# Mutating a nanobody against a DUF1636 domain-containing protein

The target was a DUF1636 domain-containing protein from Alphaproteobacteria, and the sequence used may represent one domain of it.

Target sequence: MAGRVAVCIGCEGGTALADALGTKMEVERAHCMNACARPVCLSVREEGKAAYLFGDVDPSLAGEVEVFLGLYDAAKKGIITDARALERLRFKLIGRIPA

The site combined a helical surface with the target's N-terminus and nearby loops. The binder was a 122-residue nanobody, numbered here sequentially along its chain.

Starting nanobody: QVQLVESGGGLVQAGGSLRLSCAASGRTDSINFIGWFRQAPGKERDIVAAIVRRYDYTYYADSVKGRFTISRDNAKNTVYLQMNSLKPEDTAVYYCNAIFFDPSRGRRKTSWGQGTQVTVSS

In silico complex, binder last:
């Protein structure tokens, strides 16, 4: 089972990121009501696992997003214990929400 | 939908080399991510190396950078992990993992191989 990815399209650049990711994966397009202090926002969640929210994500980070998804999908509770594996993406984490 | 079979594990002395293979079959055209993970006794599975769907992007864990190389042969639907300068700390079961898109379910799915043991003696 694989995590669900959502990209905020209410912020500048969000549609471009969603398009870049969506050519090879399923990406939900969502509106942020009040979260875009660090556009573009991308979230990953799955029932029974922690959810992750990232900001300042642009298409150049697509590779790192794919690696994060591999780690997230492999983790039983969705917890990434070694953030170094996220490369540049680790500096974009806004928050992790417990399952 | 996607089946993975690892091979190439074994016993090797420190400083030696091994090449692991991960052969994919089934709906291989839908694979987005192929990675190598390893699990030492009593530990969680950790990522070692990965190739993402953009074939110019590869990832390596810090502990293996410069020693391990991941590569793909698209004609054979096989991903390799060349492991050089092996250390006792590399001893683990190595697993291949693929993430693929399943259009019938509208979401990504994962598949794991059975694992292949790598033991590095000092």

Initially, the nanobody's CDR1, CDR2 and framework lay against the helical surface, while CDR3 reached toward the N-terminus. All structures and binding outcomes below were computed, and none was measured. Each mutant was made from, and compared with, the baseline: the highest-ranking nanobody up to that point.

## 1. V52T+R108S

Val52 in CDR2 rested against target Glu66. Arg108 in CDR3 touched target Ala2, Met25 and Leu69, hydrogen-bonded to the Gly3 backbone and formed a salt bridge with Asp73. The mutant ranked lower and could not be placed reliably. Serine cannot match arginine's reach or charge, and threonine makes position 52 more polar, so either could have been responsible.

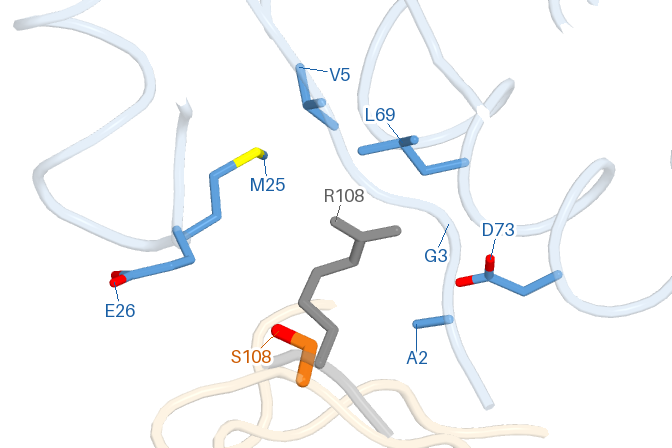
R108S is overlaid near target Gly3, Met25 and Asp73, with the old side chain gray, the new one orange and target residues blue. In every panel, a dashed line is a polar contact in that particular model; the text follows the consensus of the predictions, so the two can differ.

## 2. F33H

Phe33 in CDR1 lay over target Gly70. The calculation disfavored histidine and gave no dependable pose. A glycine leaves a flat patch on a helix, which the smaller, more polar imidazole probably covered less well than a six-membered ring.

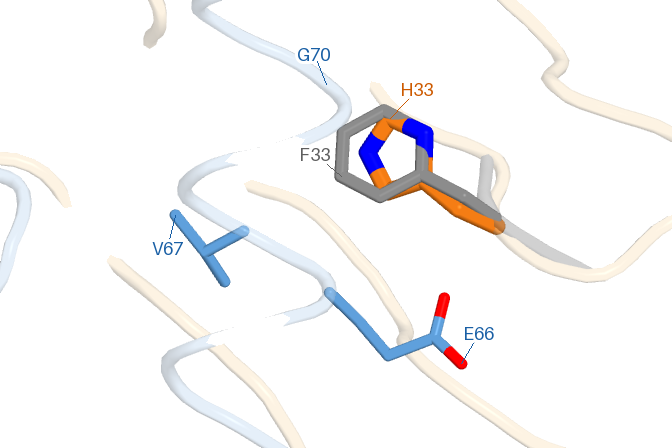
F33H is overlaid beside target Glu66, Val67 and Gly70.

## 3. G106Y+R108F

In CDR3, Gly106 grazed target Glu26, while Arg108 linked target Gly3 and Asp73. The pair underperformed in silico, and its placement was uncertain. Phenylalanine cannot form arginine's side-chain bonds, although replacing a flexible glycine may also have strained the loop.

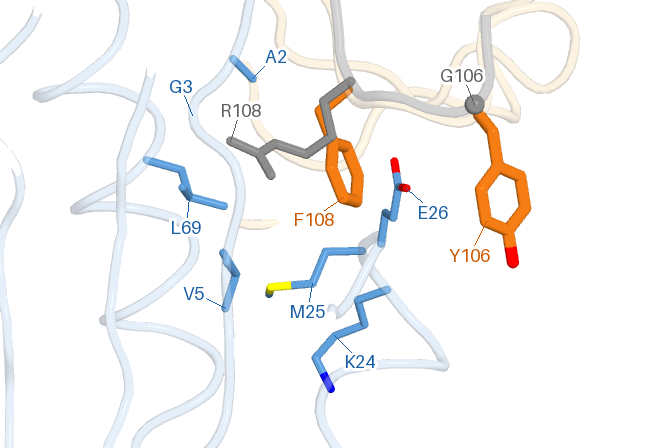
G106Y+R108F is shown near target Ala2, Gly3, Met25 and Glu26.

## 4. R54K+Y59D

In CDR2, Arg54 only brushed target Ala20, whereas Tyr59 sat against target Val67, Ala85 and Glu87. The change was predicted to be damaging, and no clear binding mode emerged. Aspartate would remove a broad ring and bring negative charge near Glu87, a plausible cause, though it was not tested alone.

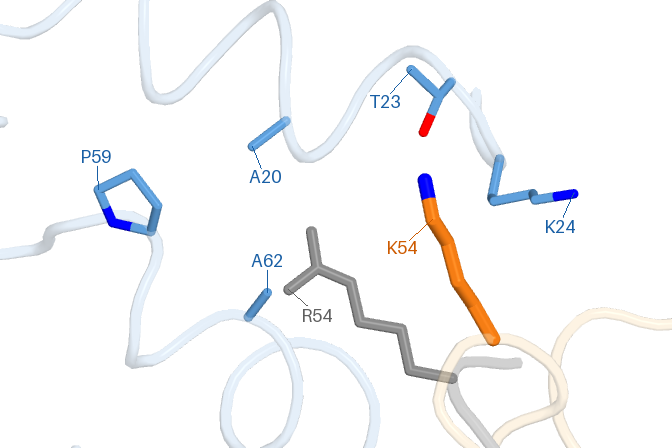
R54K is overlaid near target Ala20, Thr23 and Lys24.

## 5. Y55P

Tyr55 in CDR2 had no consistent contact with the target. With proline, the modelled interface improved greatly, and the mutant became the baseline.

Pro55 nestled against target Ala62 and Gly63. Nanobody Asn32 reached target Gly22, and nanobody Arg54 formed a backbone-to-backbone hydrogen bond with it. In CDR3, Arg107 gained target Ala2 as Arg108 left Ala2, Gly3 and Leu69. Proline's compact ring restricts the backbone, and it may have shaped CDR2 to fit against these small residues.

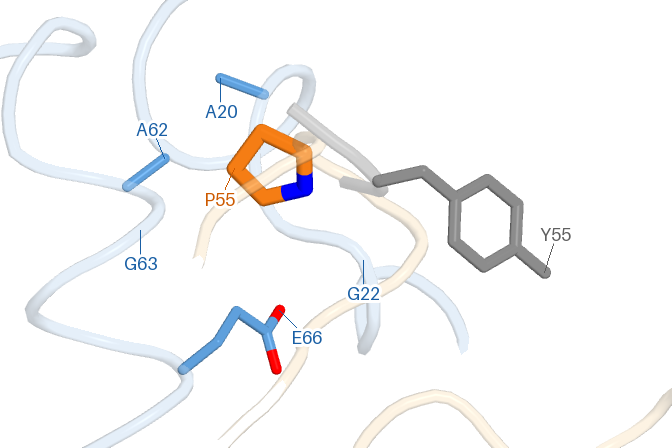
Y55P is shown in superposition near target Gly22, Ala62 and Gly63.

## 6. R54L+R108N

Nanobody Arg54 now held its backbone bond to target Gly22. Nanobody Arg108 formed salt bridges with target Glu26 and Asp73, and also met Glu26 through packing and a backbone hydrogen bond. This mutant ranked far lower, without a trustworthy pose. Asparagine could not keep the salt bridges and leucine may have disturbed CDR2, but their effects could not be separated.

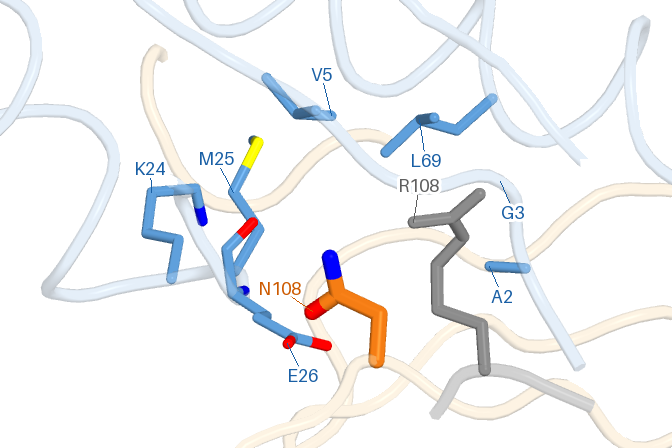
R108N is shown near target Ala2, Gly3, Met25 and Glu26.

## 7. F101P

Phe101 in CDR3 leaned on target Met25 and Glu26. Proline was predicted to be advantageous and was carried forward. Pro101 made no persistent target contact, and nanobody Arg108 lost its interactions with target Glu26. The contacts therefore did not explain the gain, which might have come from a stiffer CDR3.

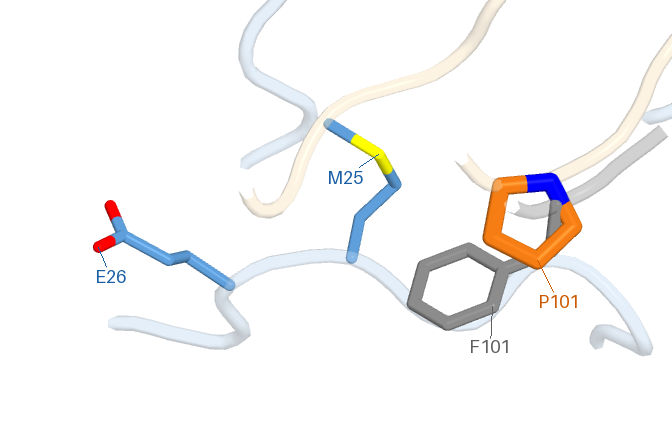
F101P is shown beside target Met25 and Glu26.

## 8. V52W+P55A

In CDR2, Val52 contacted target Glu66, and Pro55 contacted target Ala62 and Gly63. The calculation strongly disfavored the pair and could not settle on a pose. Tryptophan may have been too bulky so close to the helix, while alanine gave up proline's backbone constraint.

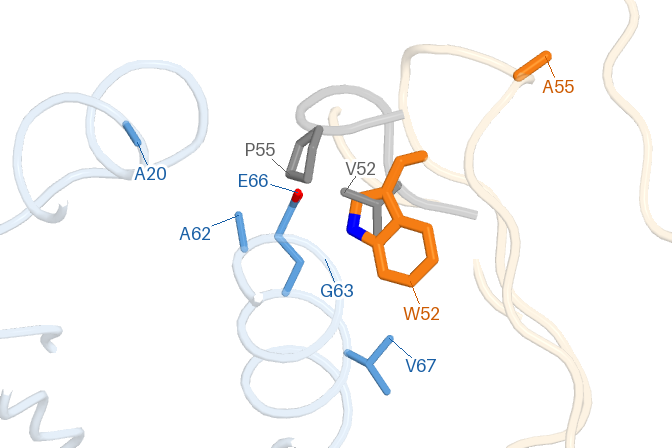
V52W+P55A is shown near target Ala62, Gly63 and Glu66.

## 9. F33Y+R108N

Nanobody Phe33 covered target Val67 and Gly70. Nanobody Arg108 lay along target Gly3, Thr23 and Met25 and paired with Asp73. The mutant outperformed the baseline in silico and replaced it.

The pose shifted. Tyr33 added target Glu66 to the ring's contacts, while Asn108 hydrogen-bonded to the backbones of target Ala2, Gly3 and Glu26. Nanobody Asn32 and Arg54 left target Gly22, but Asn32 gained target Glu66, Val52 reached target Gly63, and framework Asp62 formed a salt bridge with target Arg84.

A short amide suits exposed backbone, which may have compensated for the lost Asp73 salt bridge. R108N had also appeared in mutant 6, so its value probably depended on the surrounding mutations.

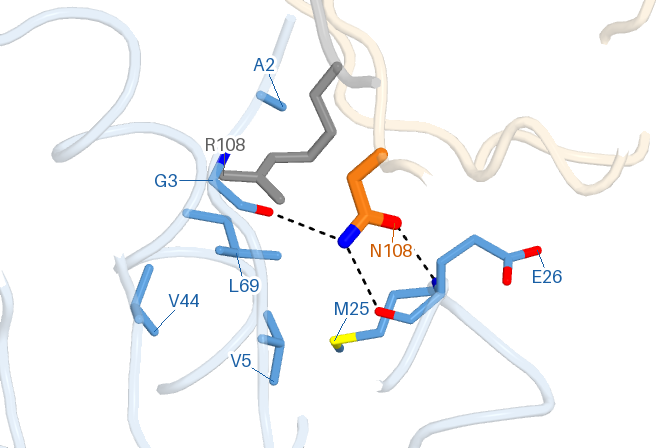
R108N is shown among target Ala2, Gly3, Met25 and Glu26.

## 10. R54L+D102G

Arg54 in CDR2 skimmed target Thr23 and Lys24, and Asp102 in CDR3 skimmed target Glu26. The modelled interface deteriorated. Leu54 settled against target Lys24, while Gly102 remained peripheral. These contacts offered no clear reason, though glycine may have loosened CDR3.

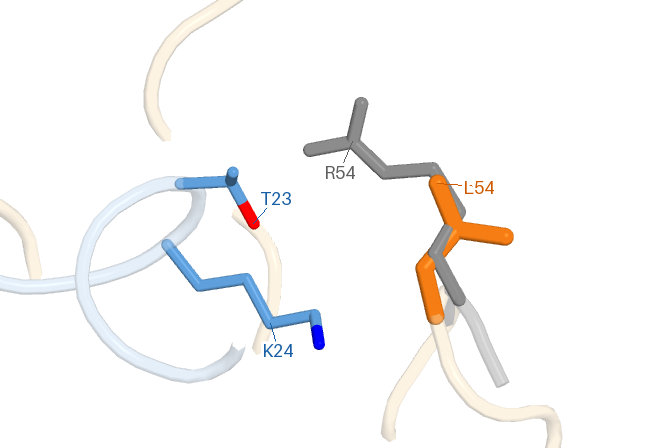
R54L is shown beside target Thr23 and Lys24.

## 11. P55R+P103Q

In this pose, Pro55 in CDR2 made only glancing contact with target Lys24, as did Pro103 in CDR3 with target Glu26. The substitutions were predicted to be severely damaging.

Arg55 hydrogen-bonded to the backbone of target Ser60 but approached the like-charged target Arg88. Gln103 stayed at the margin. Nanobody Val52 lost target Glu66, and nanobody Tyr57 lost target Glu64 and its hydrogen bond to Glu87. Repulsion and the removal of two prolines could both have unsettled the fit.

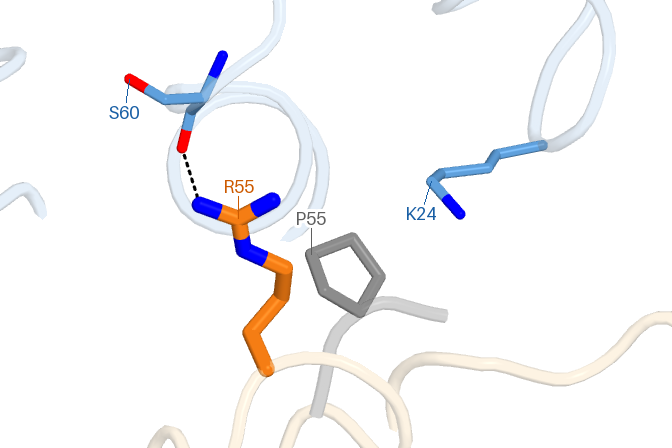
P55R is shown near target Lys24 and Ser60.

## 12. P55N+P101L

Nanobody Pro55 lightly touched target Lys24, while nanobody Pro101 had come to rest on target Met25 and Glu26 in the shifted pose. The mutant ranked much lower, and no convincing complex was obtained. Both prolines had been favored individually, so replacing them together probably cost useful loop geometry.

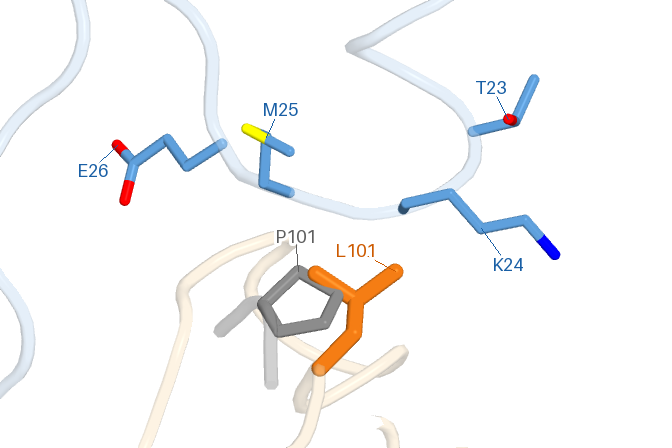
P101L is shown near target Lys24, Met25 and Glu26.

## 13. Y33R+I99L

Nanobody Tyr33 spanned target Glu66, Val67 and Gly70. Ile99 in CDR3 fitted among target Ala2, Leu69, Gly70 and Asp73. The pair underperformed by a wide margin in silico.

Arg33 kept only target Glu66, hydrogen-bonding to its backbone, and Leu99 touched only Glu66 and Leu69. Nanobody Asn32 lost target Glu66, and framework Phe37 lost target Leu71. Neither new side chain covered target Gly70, suggesting a poorer fit along the helix.

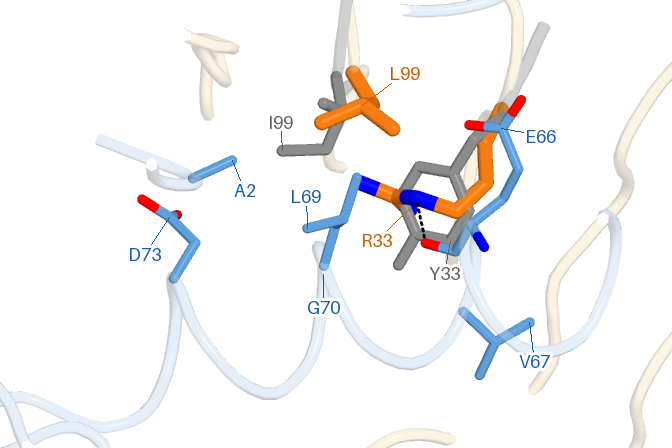
Y33R+I99L is shown around target Glu66, Val67, Leu69 and Gly70.

## 14. I34V

Ile34 in CDR1 made no regular target contact. Valine was predicted to be tolerated, ranking about level with the baseline, which was retained. Val34 also stayed off the interface, consistent with the neutral result. Nanobody Arg54 moved against target Lys24, gaining contact but bringing two positive charges together.

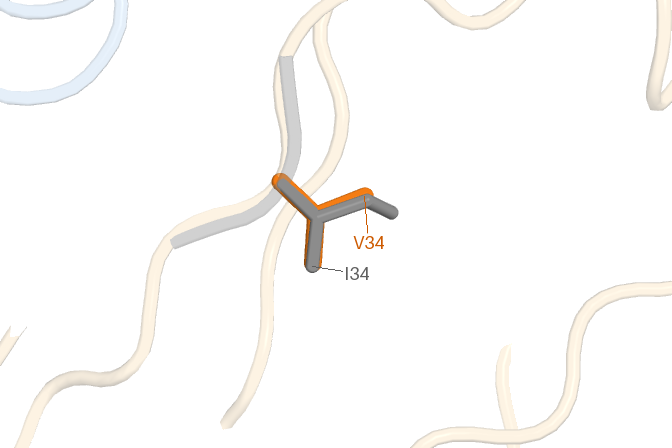
I34V is shown with no target residue close enough to draw.

## 15. R54S+K109R

Arg54 in CDR2 lay at the edge of target Thr23 and Lys24, and Lys109 in CDR3 at the edge of target Met1 and Ala2. The calculation favored the mutant, making it the baseline.

Arg109 rested against target Met1, while Ser54 only grazed target Lys24. Nanobody Ala50 gained target Val67, and nanobody Arg107 lost a salt bridge with target Glu46. Removing positive charge near Lys24 may have helped, as may the closer contact with Met1, but neither mutation was isolated.

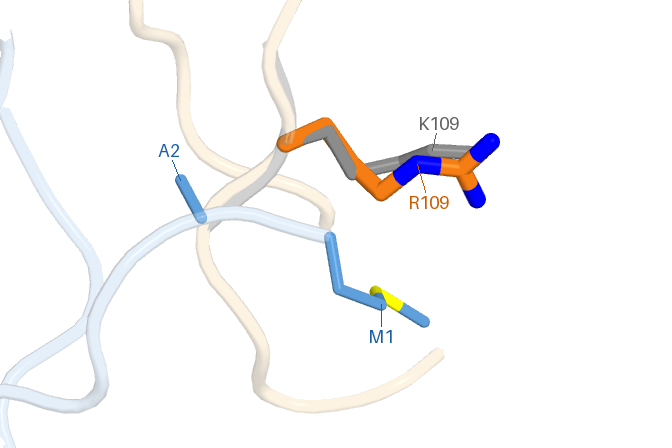
K109R is shown beside target Met1 and Ala2.

## 16. Y33F+N108R

Nanobody Tyr33 covered target Glu66, Val67 and Gly70, and nanobody Asn108 bonded to the backbones of target Ala2, Gly3 and Glu26. On restoring the two starting residues, the modelled interface deteriorated sharply.

Phe33 lost target Glu66. Arg108 touched target Thr23 and regained the Asp73 salt bridge, but the backbone bonds disappeared. Nanobody Asn32 and Ser54 moved to target Gly22, and Ala50 left target Val67. This resembled the earlier pose, suggesting that Tyr33 and Asn108, jointly or singly, supported the newer one.

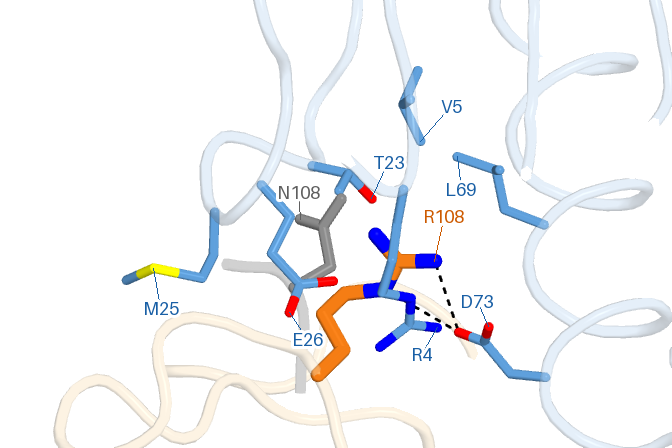
N108R is shown near target Thr23, Met25, Glu26 and Asp73.

## 17. Y33R

Nanobody Tyr33 lay across target Glu66, Val67 and Gly70. With arginine as the only change, the mutant ranked far lower and had no reliable pose. Losing this ring was thus costly even with nanobody Ile99 intact. A flexible, charged chain probably could not cover the flat patch, despite the nearby glutamate.

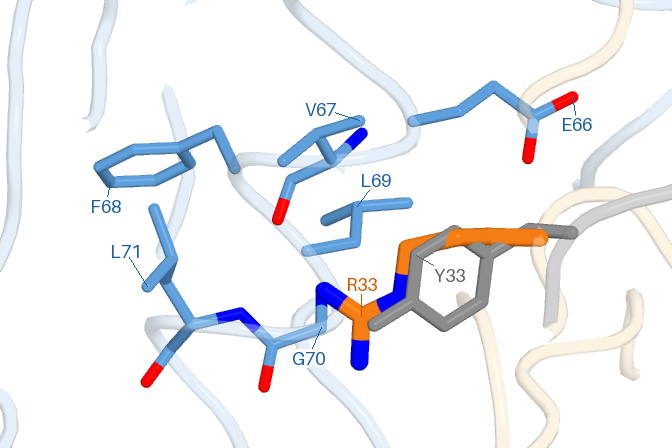
Y33R is overlaid beside target Glu66, Val67 and Gly70.

## 18. N108G

Asn108 in CDR3 contacted target Ala2 and Glu26 and hydrogen-bonded to their backbones and that of Gly3. Glycine was disfavored by the calculation.

Gly108 only brushed this region. Nanobody Asn32 lost target Lys24 and Glu66, and Tyr33 lost target Gly70. New contacts from nanobody Ser30, Glu44 and Pro55, to target Lys24, Lys76 and Glu64 respectively, did not compensate. The asparagine side chain probably helped anchor CDR3.

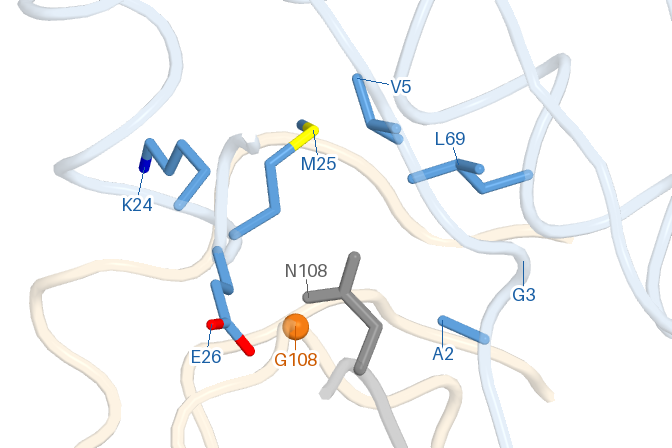
N108G is shown near target Ala2, Gly3, Met25 and Glu26.

## The final design and the target's preferences

Mutant 15 was the best overall, carrying F33Y+R54S+Y55P+F101P+R108N+K109R. It ranked far above the starting nanobody, with a confidently predicted interface.

Final nanobody: QVQLVESGGGLVQAGGSLRLSCAASGRTDSINYIGWFRQAPGKERDIVAAIVRSPDYTYYADSVKGRFTISRDNAKNTVYLQMNSLKPEDTAVYYCNAIFPDPSRGRNRTSWGQGTQVTVSS

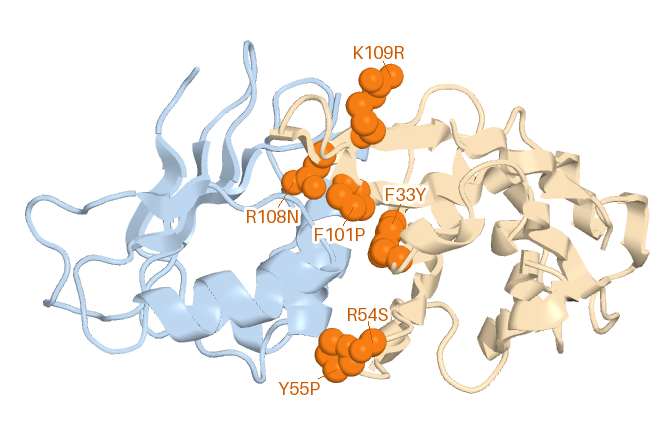
The final complex is shown with the target pale blue, the nanobody pale orange and side chains that differ from the start as orange spheres.

On the helical surface, the predictions favored a six-membered aromatic ring at nanobody position 33, with tyrosine covering target Glu66, Val67 and Gly70. Compact, nonpolar Val52 and Ile99 flanked it, while Tyr57 and Tyr59 extended the interface to target Glu87. Several unmutated nanobody residues completed this surface: Asn32 bonded to target Glu66, Phe37 and Ile47 met target Leu71, Asp62 paired with target Arg84, and Thr110 and Trp112 bonded to target Asp73.

In the loops, the predictions favored proline at nanobody positions 55 and 101. Alongside Tyr33, they preferred asparagine at 108, a short polar side chain able to bond to exposed target backbone. Ser54 near target Lys24 and Arg109 against target Met1 were favored as a pair.

The predictions argued against histidine or arginine at nanobody position 33 and glycine at 108. On weaker evidence from double mutants, they also discouraged replacing either introduced proline, adding bulk at 52, placing an acid at 59, or bringing positive charge near target Arg88.